Mutating a minibinder against an Actinomycetes immunity protein

The target is the Immunity protein 35 domain-containing protein from Actinomycetes, or possibly one domain of it.

Target sequence: MIFTRRDGNHLAGVLVYDDSEYGFSFNARSAAALGERLGSKGVASILIDTLQLEVDIESGEILFAWGYFPNVRSEVSELRVPAITSGRVVISSEDIFDPGVSYEVPGSRWRTLYDPSSGWVAICTREAVDADFVEVAEGVVLGIERGGLASVWLKPVFR

Starting binder sequence: SRKLTEEEIEKYVDLVHGNLEKILSKILEYAKEDIEKNGFTEEEALELLKRAVKFLIKHDVKKVARSFKISEKDAKIILEKAWNRFLKELQ

The predicted pose of the binder on its target:
């Protein structure tokens, strides 16, 4: 599973974390803008702990994040938000993705950190290092190093 | 708009059911850890599972619709069938 940065703008919208439902949802600002990124083969997901990164199967483009995530605040830490740039990320895999299926990142173990002073959430591997940080959707940032997913950084509106 | 065949419905139900098993198995692992390590009662763990199920049902309709490029109405039918299969297998 290889993550590759591409030129382009992130998907505009609002990432929400609903404390009563223990979950992330993403509301694209424009249904048409989301629709333009959807190919003919449907979508699958990349599973980061219980978070889901929505992926267009035809292009491999990561669209946004959503999912049940009860442990969003379980570990509090001061986070230094990295330099972030707008862009797109595509995945490629040796396996063919089936529509409607969620696929784990091989060999990864995820740790979730919450910074209450900034509202940032970081979901990272224990071996996280410097990475290229790409905002693929508003409030959804992927930390990519040498084709690997090192971290997911989220800036939700808490409700 | 194209109507789904019975064969397509059954295929999509199989895929959705398999994915539900995967996601809920991870959630059940968290519930077990909460009981064993954090002193959760079985009642508290069951409540967390119920909230997770409610969230997944609410949001999976849109994912199923996008996944198979079908209406949300048809996606709801597929998700309900997959969910009912999952419940029968727990019994």
């Amino acid at each position: 599973m290889i993550f590759t940065r591409r030129d382009g703008n992130h998907l505009a919208g609002v990432l929400v974390y609903d404390d009563s439902e223990y979950g992330f949802s993403f509301n694209a600002r424009s249904a048409a803008a989301l629709g333009e990124r959807l190919g003919s083969k449907g979508v699958a997901s990349i599973l980061i702990d219980t978070l889901q990164l929505e992926v267009d199967i035809e292009s491999g483009e990561i669209l946004f994040a959503w999912g049940y995530f009860p442990n969003v605040r379980s570990e509090v830490s001061e986070l230094r938000v990295p330099a972030i740039t707008s862009g797109r990320v595509v995945i490629s895999s040796e396996d063919i993705f089936d529509p409607g299926v969620s696929y784990e990142v091989p060999g990864s173990r995820w740790r979730t950190l919450y910074d209450p002073s900034s509202g940032w959430v970081a979901i990272c591997t224990r071996e996280a290092v410097d990475a290229d940080f790409v905002e693929v959707a508003e409030g959804v940032v992927l930390g990519i190093e040498r084709g690997g997913l090192a971290s997911v950084w989220l800036k939700p509106v808490f409700r | 708009s194209r109507k789904l065949t019975e064969e397509e419905i059954e295929k999509y139900v199989d895929l959705v059911h398999g994915n539900l098993e995967k996601i809920l198995s991870k959630i059940l692992e968290y519930a077990k850890e909460d009981i064993e390590k954090n002193g959760f009662t079985e009642e508290e763990a069951l409540e967390l599972l119920k909230r997770a199920v409610k969230f997944l049902i609410k949001h999976d309709v849109k994912k199923v619709a996008r996944s198979f490029k079908i209406s949300e109405k048809d996606a709801k039918i597929i998700l309900e069938k997959a969910w009912n299969r999952f419940l029968k297998e727990l019994q």

All structures and effects here are computed, not measured, and real binding may differ.

Trial 1 applies L15F/R51H/F68L to the starting binder, the first reference. Binder R51 hydrogen-bonds to target Y22, F68 rests on target P99, and L15 grazes the same loop. It seems that these mutations are highly unfavorable to predicted binding. The mutant has no reliable placement on the target, so the cause is unclear.

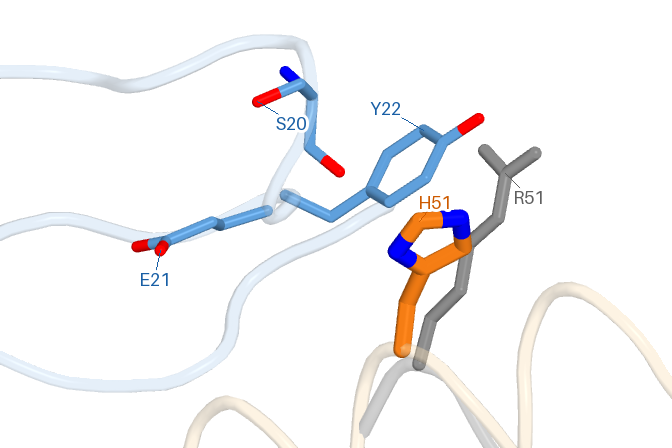
R51H near target S20, E21 and Y22, with the old side chain gray, the new one orange and the target blue. The close-ups each come from a single predicted structure, whose polar contacts are dashed; some don't hold up in repeat predictions, and the text doesn't count them.

Trial 2 is K22Q/F55H. Binder K22 hydrogen-bonds to the backbone of target S102, while F55 lies across target E21, G23, W66, G67 and Y68. There is reason to expect that the pair makes binding weaker. The pose is again uncertain, though a smaller, polar ring plausibly suits this aromatic patch less well.

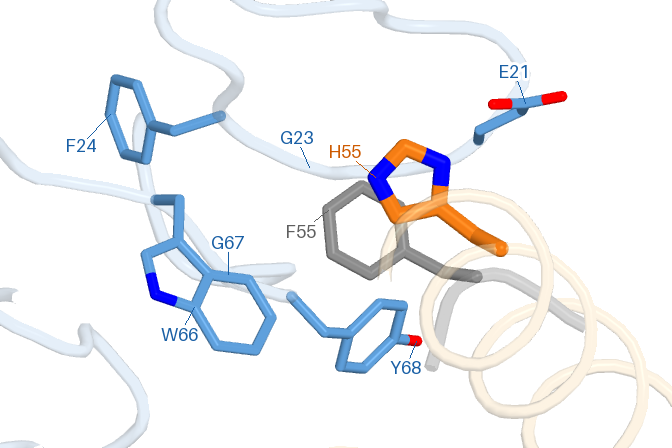
F55H with target G23, W66, G67 and Y68.

Trial 3 is N19D/K69L. Binder N19 hydrogen-bonds to target G100 and S102, and K69, in a loop, to the backbone of target G39. Honestly, the mutant looks like a big improvement in the prediction, and it becomes the reference. D19 gives up the G100 bond but holds S102, while L69 lies along target S40, K41 and G42. Replacing a lysine near target K41 may ease repulsion, but either mutation could be responsible.

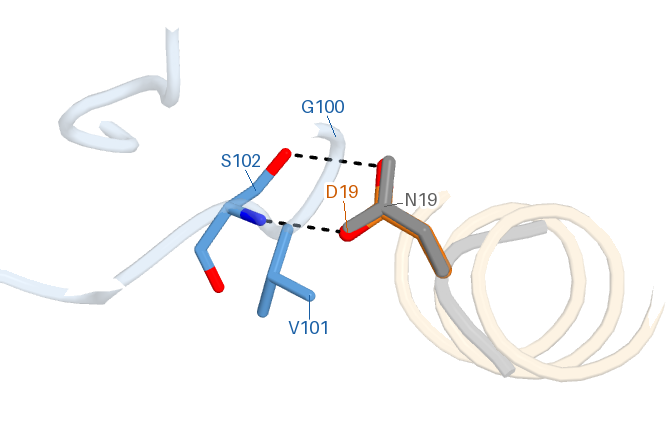
N19D with target G100, V101 and S102.

Trial 4, D19N/L69G, changes the same binder residues, which touch target V101 and S102, and S40 to G42, respectively. The pair seems highly unfavorable to modelled binding. N19 regains its G100 bond, but G69 makes no lasting contact. Lost leucine packing is a likely cost, although the aspartate may matter too.

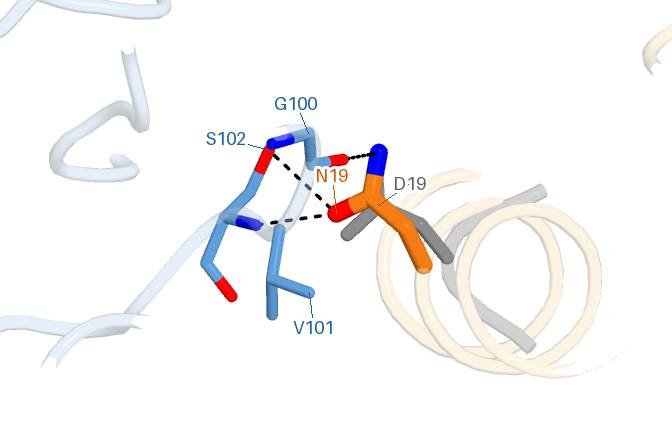
D19N with target G100, V101 and S102.

Trial 5 is K63F. This second-helix lysine hydrogen-bonds to target Q52 and S102 and leans on target W66. There is reason to expect stronger binding, and the mutant is the new reference. F63 touches target V43, A44, S45, E54, W66 and G100. Covering this surface with a ring appears to be worth more than the lysine's hydrogen bonds.

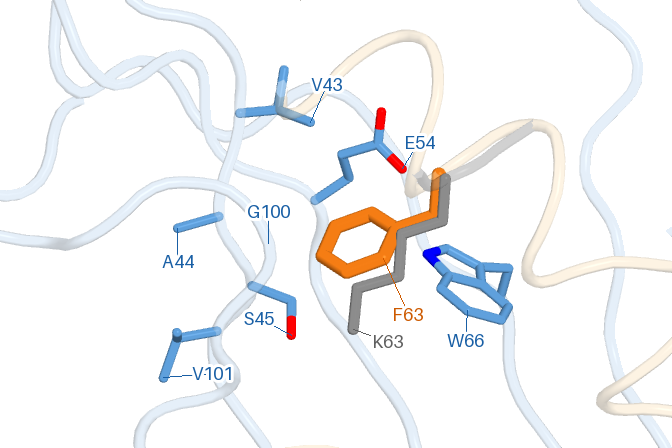
K63F with target V43, A44, S45, E54, W66 and G100.

Trial 6 is I27V/L69I. Binder I27 meets target Y68, and L69 now touches target S40 and G42. Honestly, the prediction looks like a wash, so the reference stands. V27 still reaches Y68, and I69 adds target K41. Both sites seem to tolerate a similar aliphatic side chain.

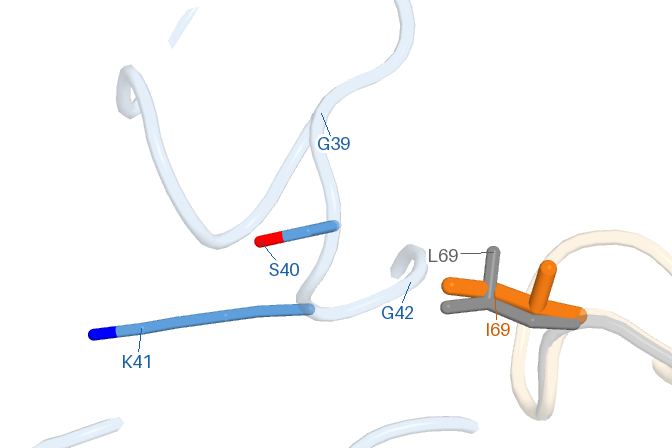
L69I with target G39, S40, K41 and G42.

Trial 7 is K54E/D60E. Binder K54 has no regular partner on the target, and D60 only brushes target W66. It seems that the pair is inconsequential for predicted binding, and it is not kept. Binder E54 stays out of contact and the longer E60 settles against W66, suggesting that both positions are peripheral.

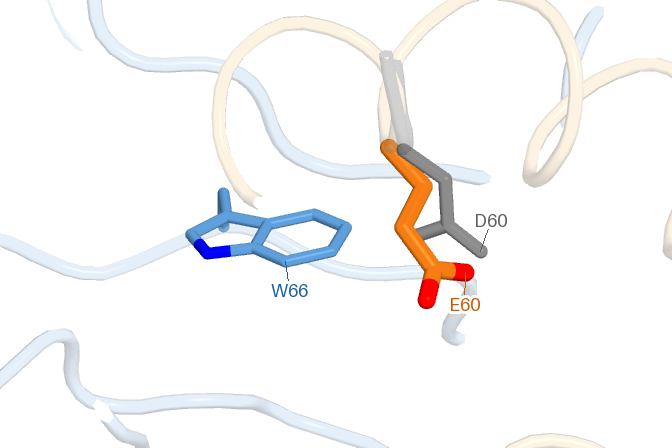
D60E beside target W66.

Trial 8 is L15M/K26E/F55H. Binder L15 skims target P99 and V101, K26 forms a salt bridge with target E104, and F55 covers target G23, F24 and W66 to Y68. There is reason to expect much weaker binding. M15 remains marginal, E26 puts a negative charge beside E104, and H55 touches only target E21. Repulsion and lost aromatic packing probably both contribute.

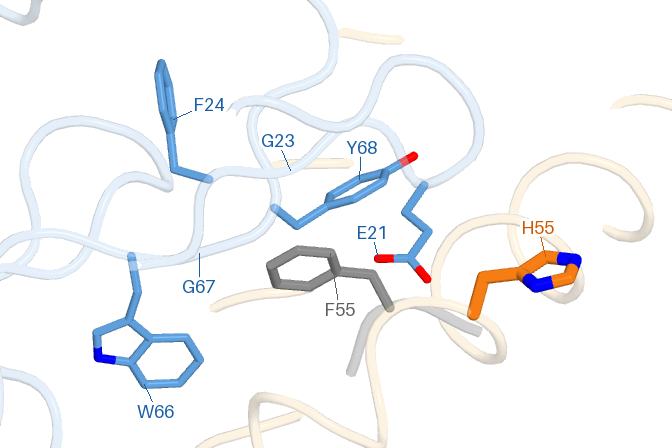
F55H with target E21, F24, W66 and Y68.

Trial 9 is Y30R/R51Q/A52E. Binder Y30 hydrogen-bonds to target D49 and contacts T50, R51 bonds to target Y22, and A52 sits against target Y68. Honestly, the modelled mutant looks like a step backward. R30 gains a salt bridge with D49, but Q51 hardly reaches Y22 and E52 brings a charge against the Y68 ring. Those costs may outweigh the new bridge.

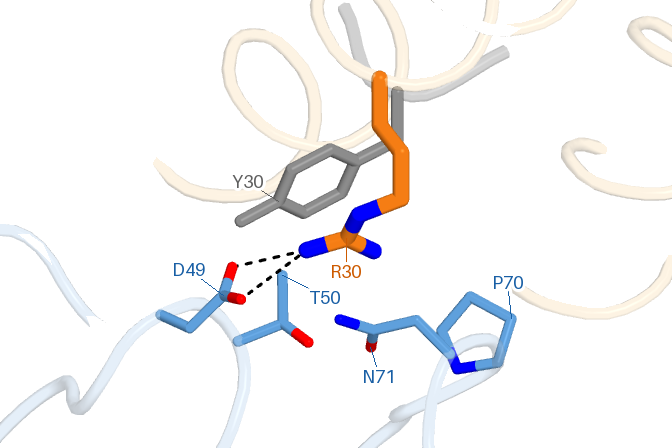
Y30R with target D49, T50, P70 and N71.

Trial 10 is R51Q/H59M/F63K. Binder R51 engages target Y22, H59 touches target W66, and F63 spans the surface from target V43 to W66. These mutations seem very unfavorable to predicted binding. Q51 touches Y22 without a hydrogen bond, M59 drifts out of contact, and K63 keeps only W66. Given trial 5, losing the phenylalanine likely explains part of the drop.

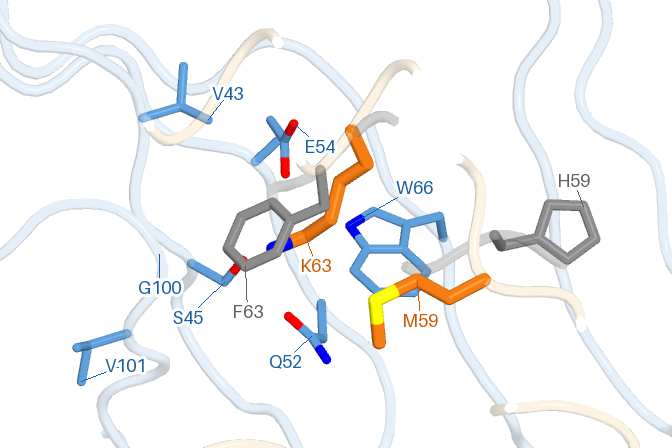
F63K and H59M with target V43, S45, E54 and W66.

Trial 11 is I27V/L49V/L69I. Binder I27 touches target Y68, L69 touches target S40 and G42, and L49 has no persistent target contact. There is reason to expect stronger binding, and all three mutations enter the reference. V27 and I69 behave as in trial 6, which was neutral, so the difference points to L49V, at least in their company. V49 only grazes Y68, too little to explain the gain; perhaps it changes how the binder's helices sit.

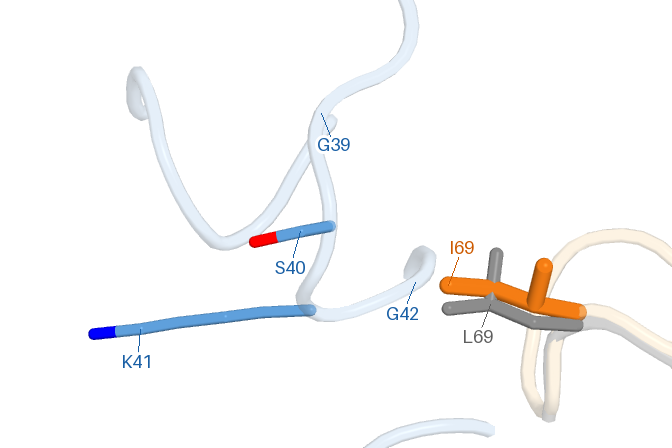
L69I with target G39, S40, K41 and G42.

Trial 12 is K58R. Binder K58 both lies against target E21 and forms a salt bridge with it. Honestly, the prediction looks like a step backward. R58 keeps the bridge but loses the packing, suggesting that side-chain shape matters here as well as charge.

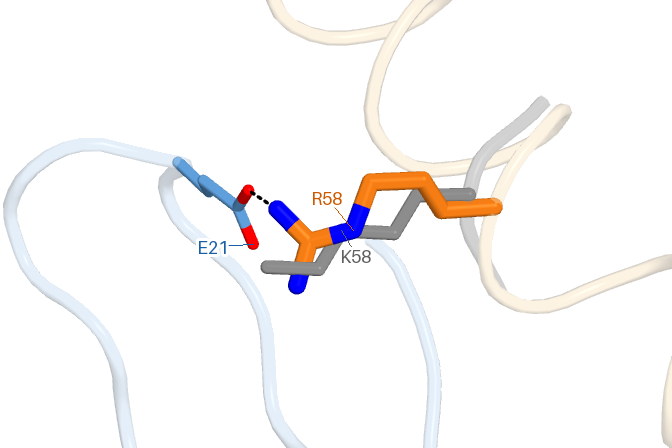
K58R beside target E21.

Trial 13 is K26E/R66Y. Binder K26 and R66 form salt bridges with target E104 and E54, respectively, and R66 also touches target L38 and V43. It seems that the pair is strongly unfavorable to computed binding. Both bridges disappear, and E26 sits near the acidic target residues D49 and E104. Y66 adds contact with target L34, apparently too little to offset the poorer charge match.

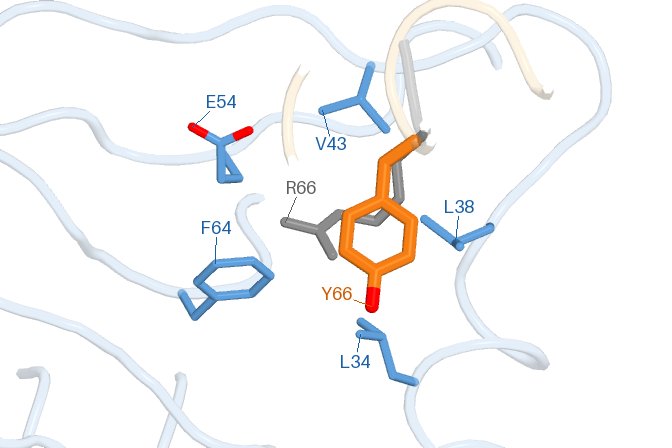
R66Y with target L34, L38, V43 and E54.

Trial 14 is F55A/F63D/F68I. Binder F55 and F63 both contact target W66, and F68 rests on target P99. There is reason to expect far weaker binding. No dependable pose emerges. Removing these rings together probably strips away much of the hydrophobic interface.

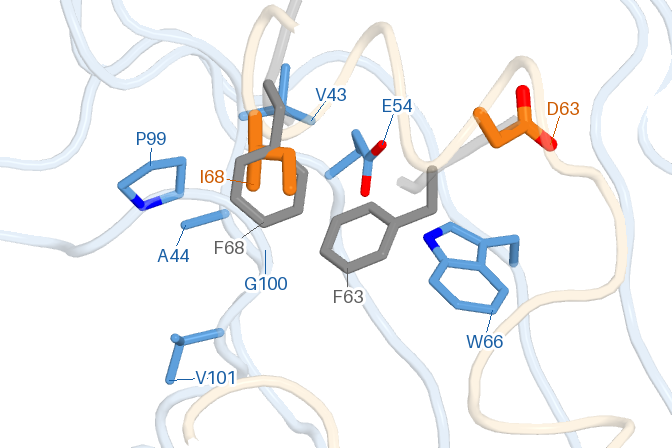
F63D and F68I with target V43, E54, W66 and P99.

Trial 15, F63Q/F68A, replaces the binder rings lying over target V43 to W66 and on target P99. Honestly, the mutant looks like a long step backward in the prediction. Q63 keeps W66 and hydrogen-bonds to target E54, while A68 loses touch with the target. A polar bond seems a poor substitute for broad packing, though the two mutations cannot be separated.

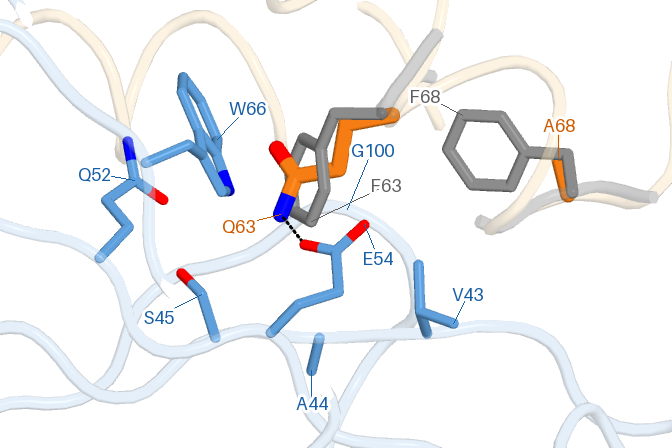
F63Q and F68A with target V43, S45, E54 and W66.

Trial 16 is A52V, at the binder alanine facing target Y68. The mutation seems highly unfavorable to predicted binding. V52 still touches Y68, but binder L48 loses its backbone hydrogen bond to Y68 and its contact with target Y22, and R51 loses a bond to the target S20 backbone. The branched side chain likely wedges this closely fitted region apart.

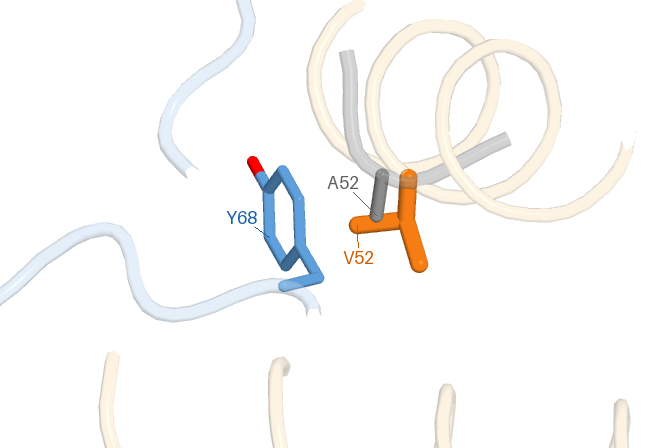
A52V against target Y68.

Trial 17 is Y30F/N84E. Binder Y30 lies on target D49 and T50 and hydrogen-bonds to D49, while N84, in the third helix, has no stable target contact. There is reason to expect stronger binding, and both mutations are kept. F30 retains the packing without the hydrogen bond, and E84 stays off the interface. The hydroxyl appears dispensable, but the contacts do not explain the gain.

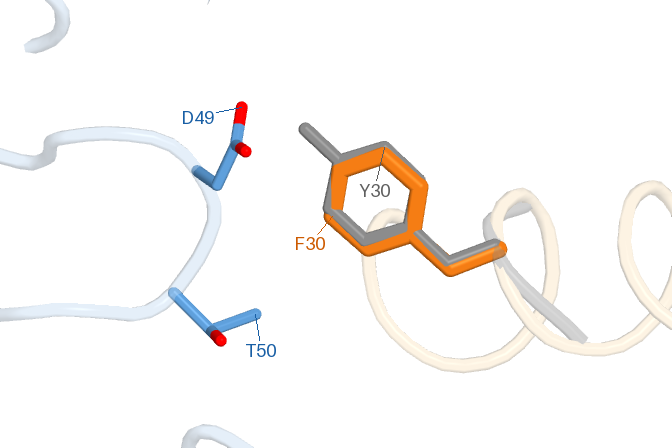
Y30F with target D49 and T50.

The trial 17 design is the best overall, with a confidently modelled interface and predicted binding far better than the start. It carries N19D/I27V/Y30F/L49V/K63F/K69I/N84E.

Final binder sequence: SRKLTEEEIEKYVDLVHGDLEKILSKVLEFAKEDIEKNGFTEEEALELVKRAVKFLIKHDVKFVARSFIISEKDAKIILEKAWERFLKELQ

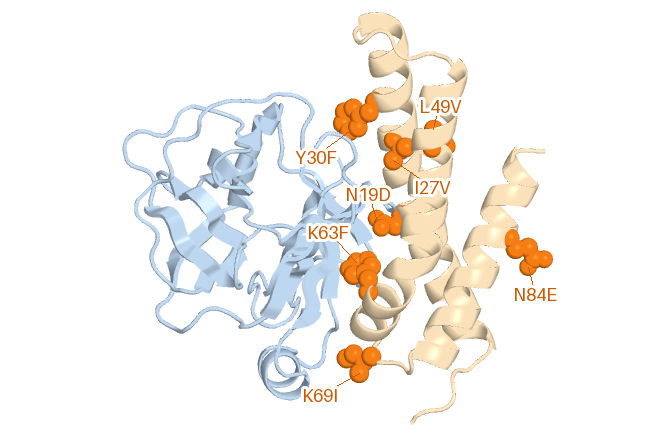
The final complex, with the target pale blue, the binder pale orange and side chains that differ from the start as orange spheres.

The predictions favor a binder whose second helix covers the target's W66 and Y68 with phenylalanines at 55 and 63, keeps a small alanine at 52 against target Y68, and has valine at 49. Just beyond, they favor binder F68 on target P99 and leucine or isoleucine at 69 along target S40 to G42. On the first helix, they favor D19 bonded to target S102, an aliphatic residue at 27 and an aromatic ring at 30.

Around this core, the favored designs match the target's acidic residues with positive charges: binder K26 with E104, K58 with E21, and R66 with E54. Binder R51 holds the target's S20 and Y22. The predictions argue against extra bulk at binder position 52, arginine at 58, an acid at 26, glycine at 69, and small or polar replacements for F55 and F63. The evidence is most direct at 52, 58 and 63, each of which was mutated alone; the rest is inferred from combined mutations.